The target is the HPr-rel-A system PqqD family peptide chaperone from an unclassified Sphingobium.

Target sequence: MTVPTRYRAAPATDLIVRALDDITLIYHRPSSQTHMVASPVPEILDALRTTPLTAPLPEREGPGVGSERSEPPAHATQTPAQILTTLSTHFDLGDPATARPVIAAHLEEMVALGLIHRA

Starting nanobody, numbered sequentially along the chain: QVQLVESGGGLVQPGRSLRLSCAASGYTVGTGYVAWYRQAPGKQRELVASIPSDFMKRYADSVKGRFTISRDNGKNTVYLQMNSLKPEDTAVYYCNVRREAYWGQGTQVTVSS

In silico complex, binder last:
Amino acid sequence: MTVPTRYRAAPATDLIVRALDDITLIYHRPSSQTHMVASPVPEILDALRTTPLTAPLPEREGPGVGSERSEPPAHATQTPAQILTTLSTHFDLGDPATARPVIAAHLEEMVALGLIHRA
Amino acid sequence: QVQLVESGGGLVQPGRSLRLSCAASGYTVGTGYVAWYRQAPGKQRELVASIPSDFMKRYADSVKGRFTISRDNGKNTVYLQMNSLKPEDTAVYYCNVRREAYWGQGTQVTVSS
Repeated sequence: MTVPTRYRAAPATDLIVRALDDITLIYHRPSSQTHMVASPVPEILDALRTTPLTAPLPEREGPGVGSERSEPPAHATQTPAQILTTLSTHFDLGDPATARPVIAAHLEEMVALGLIHRA
Repeated sequence: QVQLVESGGGLVQPGRSLRLSCAASGYTVGTGYVAWYRQAPGKQRELVASIPSDFMKRYADSVKGRFTISRDNGKNTVYLQMNSLKPEDTAVYYCNVRREAYWGQGTQVTVSS
């Protein structure tokens, strides 16, 4: 049994995001490239950036965490199943068996663009 | 060049159903954002349901479980199935594409005994 691939959003400082109607422009600072993306890419990216505290991993309290120079909060790593669960709190995704491969394909495209990373 | 034509509104009794349709031209429903909004008299226009992408749907809390947004890409048409209608659902319903960029003229739904 293989370990599922985990993904993490690029650091917030790497990206400048501008919504323009049903297209989102994402400037990727490290590559100096601008990408034009549409749904579900912005929604997937937001899911990776907004759910680290709900991960079912260690205790929800981390004493002494985040005390220093306001380092940007690290985005948690998530599997495609966890991302699908997060999206389902905001969206009706229909049949998970149909939605999961679509999400997985978009995750790999987002890795290729530098918007997210494999962990 | 984008044209949206809503239909299916009307006067119905509480607990009944209506199906709204929005026929689009100049915009491909199957590849873009589609939504339904509503505006009751004296209130702000609010999102009722949307399809941001092919597999995701979003609903206002007040309509979850009662309303279903869908689309037929062959007819380039968006639907809103409204079940278990309540007087609070009384409003003008607007079809929206391209995240609030384009609107239809609206169709009135009145739920009253």

All structures and binding effects here are model predictions, and experiments might show something different.

The first variant combined M56→L in CDR2 with R98→G in CDR3 and was expected to be a weaker binder than the start. Neither it nor the start could be placed reliably on the target, so contacts could not explain the drop. The start remained the working design.

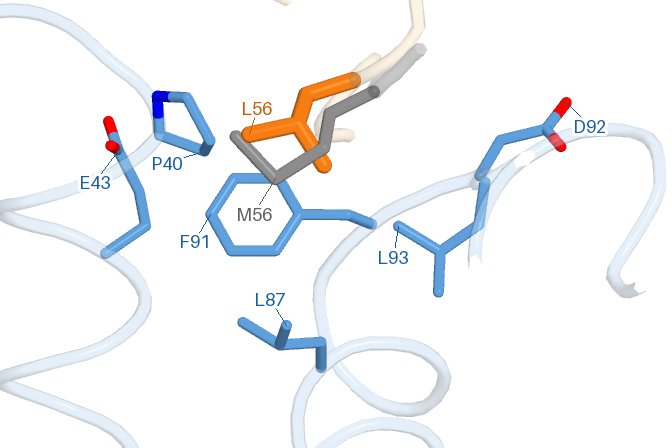
M56→L near target P40, E43, F91 and L93, with the old side chain gray, the new one orange and target residues blue. Throughout, dashed lines are the polar contacts of just the one model drawn; the discussion ignores those that don't recur across predictions.

Making Y27→K, M56→Y, R99→T and A101→N together also weakened predicted binding. The binding position stayed uncertain, and none of these changes across the three CDRs could be singled out.

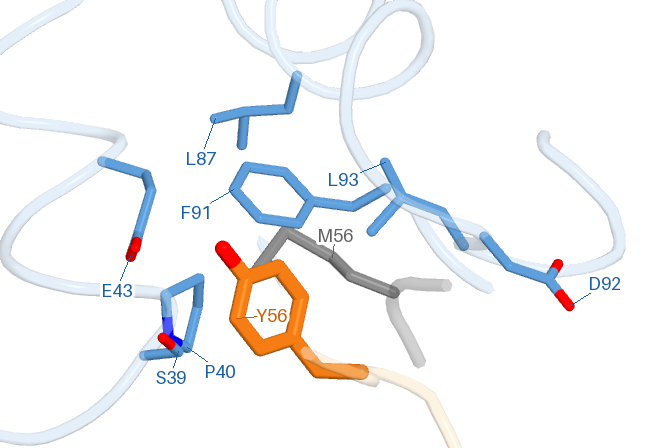
M56→Y with target P40, E43, F91 and L93.

With F55→I and K57→R in CDR2, the nanobody was expected to be a stronger binder. A well-defined complex now emerged. Binder I55 rested against V102 and I103 on a target helix, a hydrophobic surface that plausibly suits a branched aliphatic side chain. Binder R57 formed a backbone-to-backbone hydrogen bond with target D92, which did not directly involve its side chain. The two contributions could not be separated, and both substitutions entered the working design.

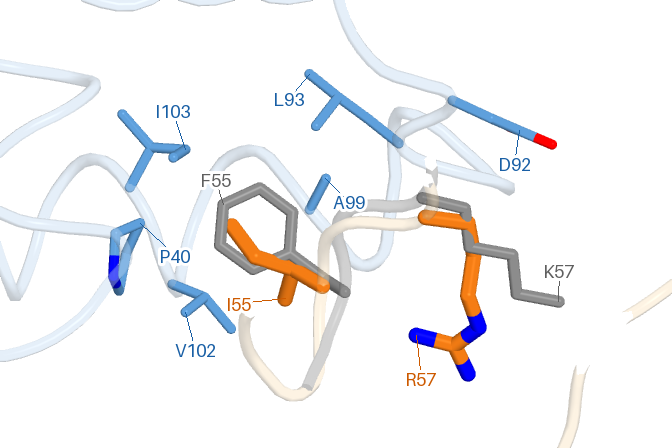
F55→I and K57→R with target D92, L93, V102 and I103.

R99→S in CDR3 left expected binding about the same. Serine kept the arginine's contacts with target D21 and D22 but lost its salt bridge to target E43, suggesting that this charge pair added little. The working design kept R99.

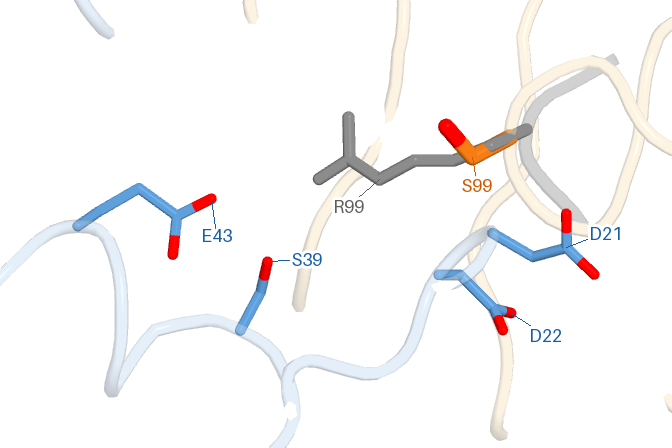
R99→S with target D21, D22 and E43.

G32→P in CDR1 gave a variant expected to be a stronger binder. Both glycine and proline only grazed target D22, so the contacts did not account for the gain. Proline restricts the backbone and may have helped hold the loop in a useful shape. It was carried forward.

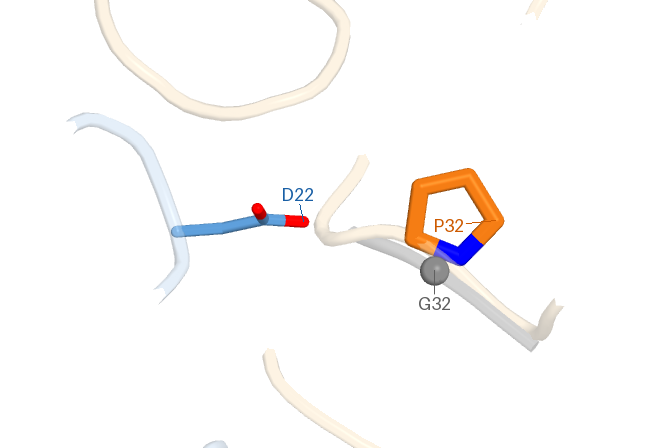
G32→P beside target D22.

At the next position, Y33→G was expected to make a much weaker binder. The tyrosine had lain against target D22 and hydrogen-bonded to it through its own backbone, whereas glycine made no lasting contact. In CDR3, binder R98 also lost its packing and salt bridge with D22, and binder R99 its salt bridge with target E43. The ring therefore seemed to support the neighboring loop as well as its own contact, and it was kept.

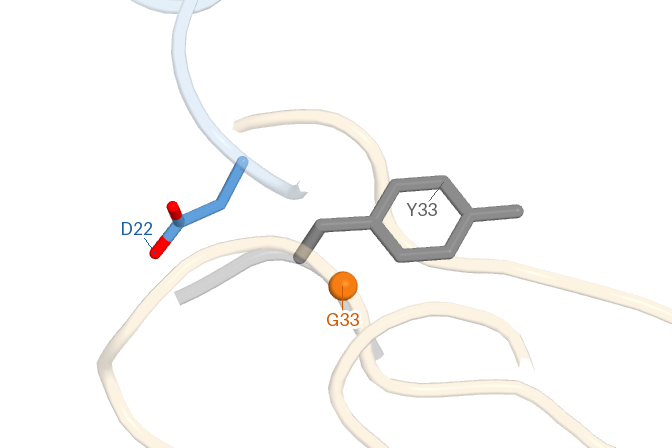
Y33→G beside target D22.

Pairing S53→D with R98→K sharply weakened predicted binding, and the complex was no longer well defined. Binder S53 had sat against target S39, while binder R98 had packed and formed a salt bridge with target D22. Aspartate may have been a poor fit beside S39, or lysine may have kept the charge without reproducing arginine's broad hydrogen-bonding group. Neither was adopted.

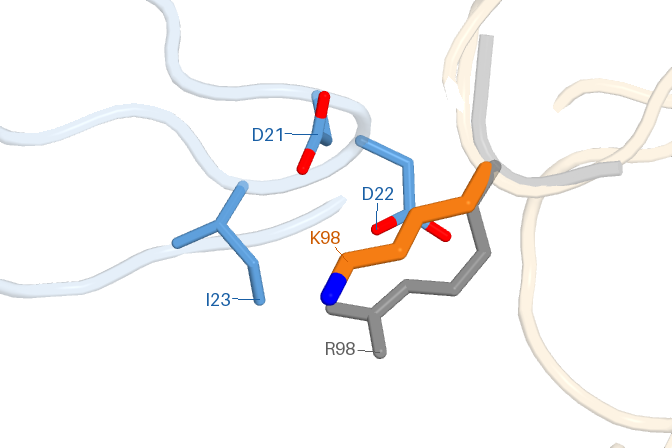
R98→K with target D21, D22 and I23, the variant laid onto the earlier design's pose.

The A101→G variant was likewise expected to be a much weaker binder. Alanine had only brushed target D21, yet without its methyl group the nanobody had no reliable placement. So small a contact did not explain the loss, though glycine may have loosened CDR3. Alanine stayed.

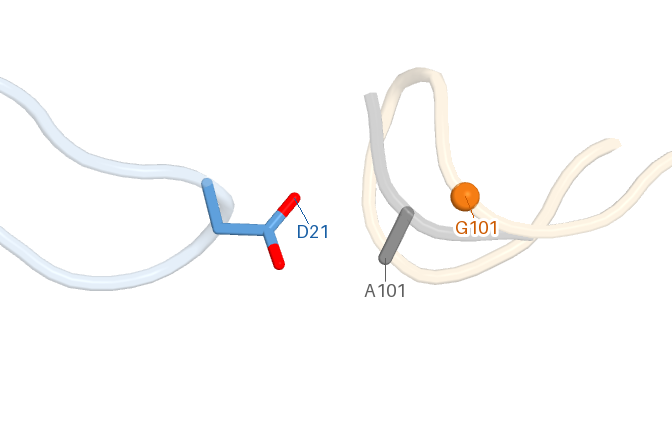
A101→G beside target D21.

Y27→R, V34→P, P52→F and E100→G together produced what was expected to be a stronger binder. Binder positions 27 and 34 had no persistent target contact before or after. F52 lay against target F91 as proline had, now offering one aromatic ring to another. G100 gave up a marginal contact with target D21, and removing glutamate may have eased repulsion from that acidic loop.

The surrounding interface shifted too. Binder P32 settled against target D22, and binder Y33 exchanged its backbone hydrogen bond to D22 for hydrogen bonds with target S39, including one to its backbone. Binder R99 lost its contact with D22 and its salt bridge to target E43. No single substitution could be credited, and all four joined the working design.

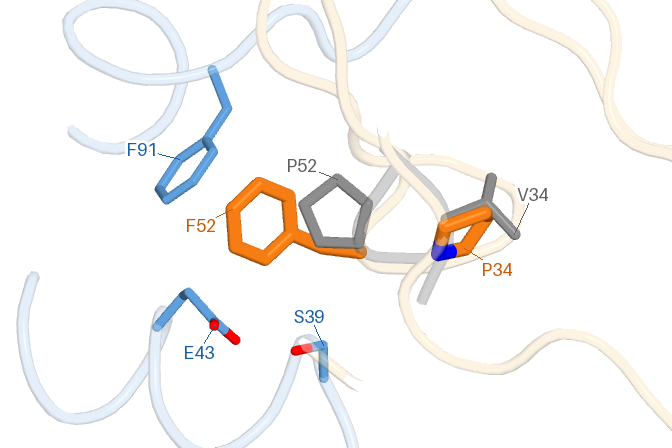
P52→F and V34→P with target S39, E43 and F91.

A variant carrying S53→Y, R58→F, R98→H and A101→K was expected to be a far weaker binder. It could not be placed with confidence. In the working design, R58 hydrogen-bonded to the backbone of target H90 and packed against target F91, and R98 formed salt bridges with both target D21 and D22. Phenylalanine cannot donate that side-chain hydrogen bond, and histidine is shorter than arginine and mostly uncharged. Added bulk at binder positions 53 and 101 may also have mattered. The set was dropped.

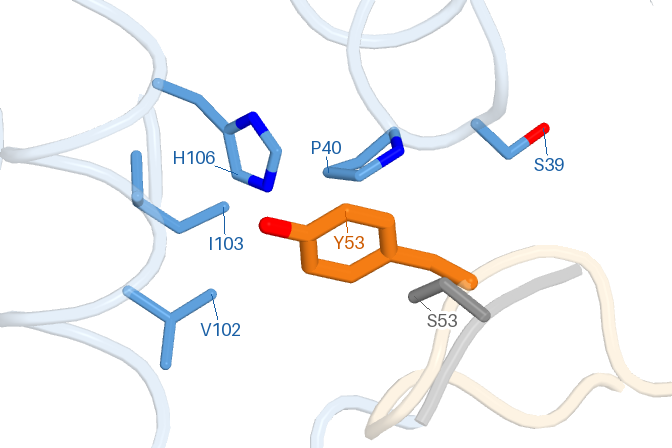
S53→Y with target S39, P40, V102 and H106, the variant laid onto the earlier design's pose.

Predicted binding also fell steeply with P32→I, Y33→F, S53→G and R58→V. Binder I32 drew away from target D22, while F33 still touched D22 but, lacking a hydroxyl, made no hydrogen bonds to target S39. Binder G53 hardly reached S39, and V58 kept target F91 but lost the bond to target H90. Binder R98 lost its packing on the acidic loop and its salt bridge to target D21. New contacts from binder D54, I55 and R99 to target H106, L93 and D21, respectively, evidently did not compensate, and none of the substitutions was retained.

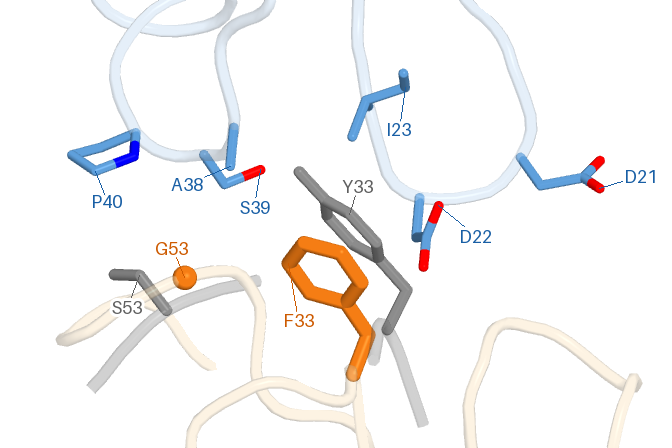
Y33→F and S53→G with target D22, A38, S39 and P40.

Y33→K alone was expected to give a weaker binder. Lysine kept contact with target D22 and a hydrogen bond to target S39, but lost the packing on S39 and the bond to its backbone. Binder R98 also lost its salt bridges to target D21 and D22. A positive charge near these aspartates apparently could not replace the tyrosine ring, which remained.

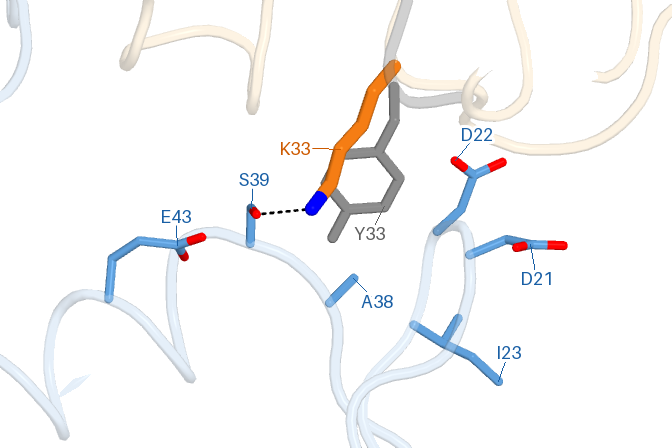
Y33→K with target D21, D22 and S39.

For S53→E, the expectation was a much weaker binder. Serine had fitted against target S39, and glutamate left the complex poorly defined. Together with the earlier variants containing aspartate or tyrosine here, this suggested a site with little tolerance for bulk or negative charge. Serine was retained.

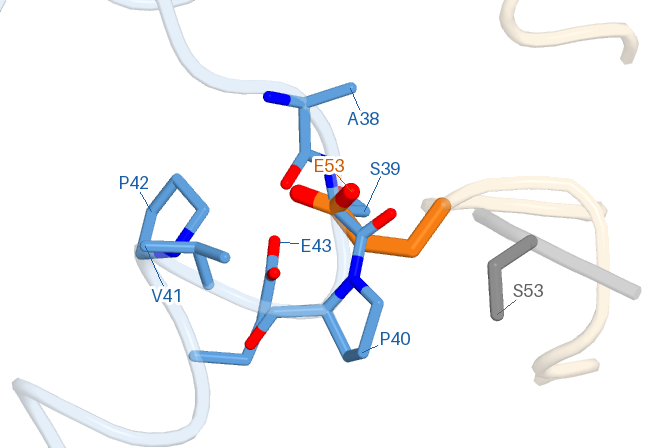
S53→E with target S39, P40 and E43, the variant laid onto the earlier design's pose.

R99→Y in CDR3 was expected to be a far weaker binder as well. The arginine had hydrogen-bonded to the backbone of target L20 and rested on target D21, while the tyrosine variant had no dependable placement. Since serine had been tolerated in an earlier working design, the rigid ring may have been the problem, although the L20 bond could have gained importance since then. R99 stayed.

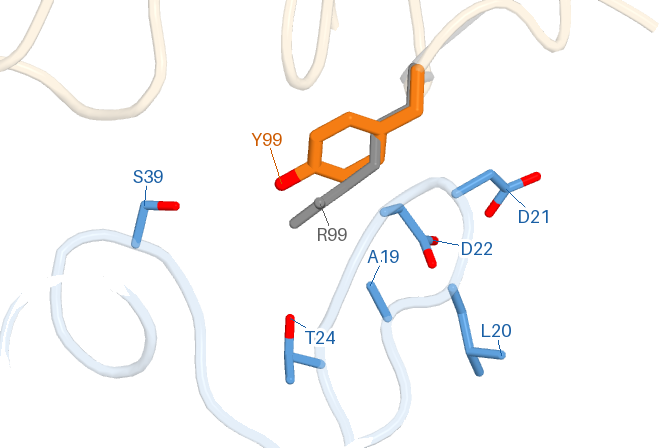
R99→Y with target L20, D21 and D22, the variant laid onto the earlier design's pose.

Combining F52→N, R58→K, R98→Q and R99→Y greatly weakened expected binding and again left the binding position uncertain. The variant removed the aromatic partner of target F91, altered the donor to target H90 and took away both arginines facing the acidic loop. R99→Y had caused a large predicted loss by itself, so little could be learned about the other three. The working design was unchanged.

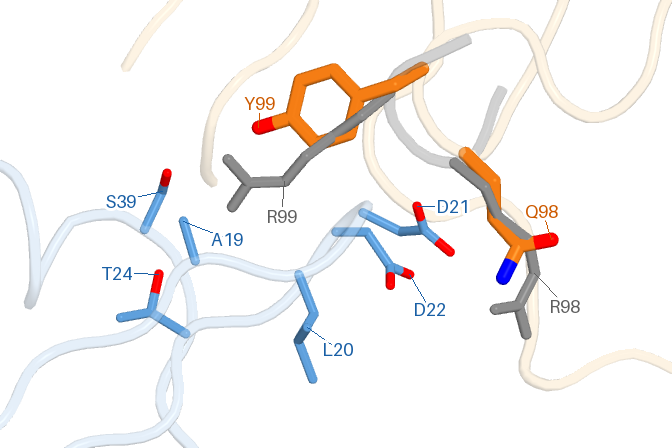
R99→Y and R98→Q with target L20, D21 and D22.

With Y33→L, F52→L, R58→T and R98→F, the nanobody was expected to be a much weaker binder. The leucines kept contact with target D22 and F91, respectively, but L33 lost target S39. Binder T58 only skimmed target H90, and F98 only skimmed D22, with no salt bridges. Binder P32 lost its packing on D22, and binder R99 moved its hydrogen bond from the backbone of target L20 to that of D21. The remaining packing seemed unable to make up for the lost polar bonds, and the set was not kept.

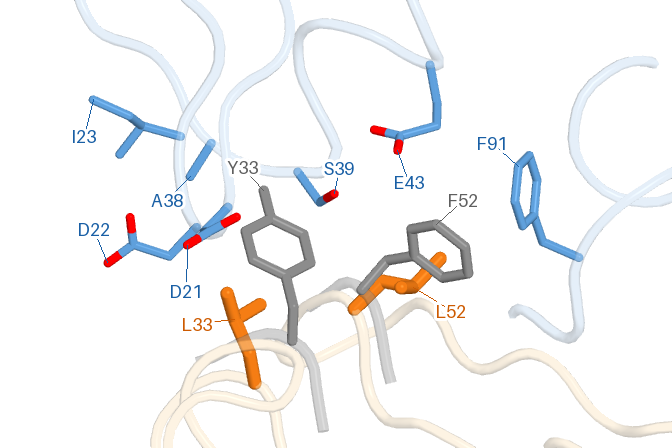
Y33→L and F52→L with target D22, S39 and F91.

I55→P with A101→Y brought a large fall in predicted binding and no reliable complex. Binder I55 had covered target A99, V102 and I103, and proline may have shortened that reach or distorted CDR2. Tyrosine also added bulk where binder A101 had just touched target D21. Either could have been responsible, and neither was adopted.

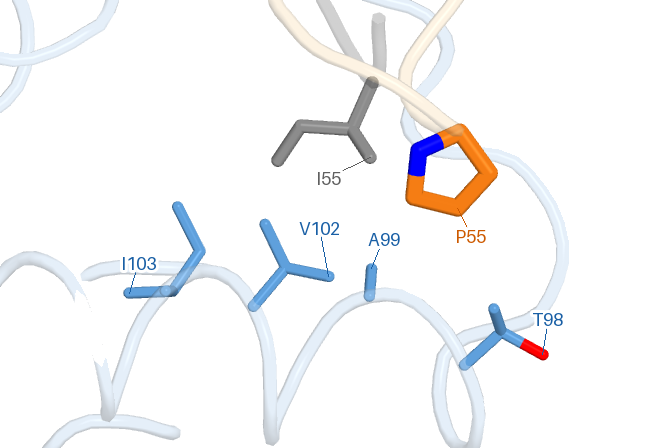
I55→P with target A99, V102 and I103.

The best design overall carried Y27→R, G32→P, V34→P, P52→F, F55→I, K57→R and E100→G. It had a confidently modelled interface and was expected to be a much stronger binder than the start.

Final sequence: QVQLVESGGGLVQPGRSLRLSCAASGRTVGTPYPAWYRQAPGKQRELVASIFSDIMRRYADSVKGRFTISRDNGKNTVYLQMNSLKPEDTAVYYCNVRRGAYWGQGTQVTVSS

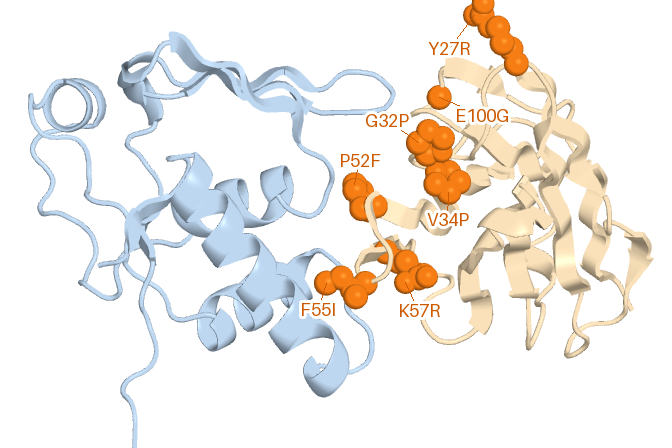
The final complex, with the target pale blue, the binder pale orange and side chains that differ from the start as orange spheres.

The predictions favored a binder that met two kinds of surface. At the target's L20–D22 loop and nearby S39, they favored polar bonds from CDR1 and CDR3. Binder Y33 spanned D22 and S39 with its ring and hydroxyl, with P32 beside it. Binder R98 paired with both aspartates, although it was never substituted alone, and R99 reached the L20 backbone.

On the more hydrophobic surface, they favored nonpolar CDR2 side chains: I55 on target A99, V102 and I103, F52 on target F91, and M56 among target P40, E43, F91 and L93. Alongside these, binder R57 and R58 hydrogen-bonded to the backbone of target D92 and H90, and binder Y59 rested on D92.

The predictions favored keeping serine at binder position 53 and alanine at 101. Judged by single substitutions, the changes to avoid were glycine or lysine at 33, glutamate at 53, tyrosine at 99 and glycine at 101. Every variant that replaced binder R58 or R98 was also expected to bind more weakly, though always in company with other changes.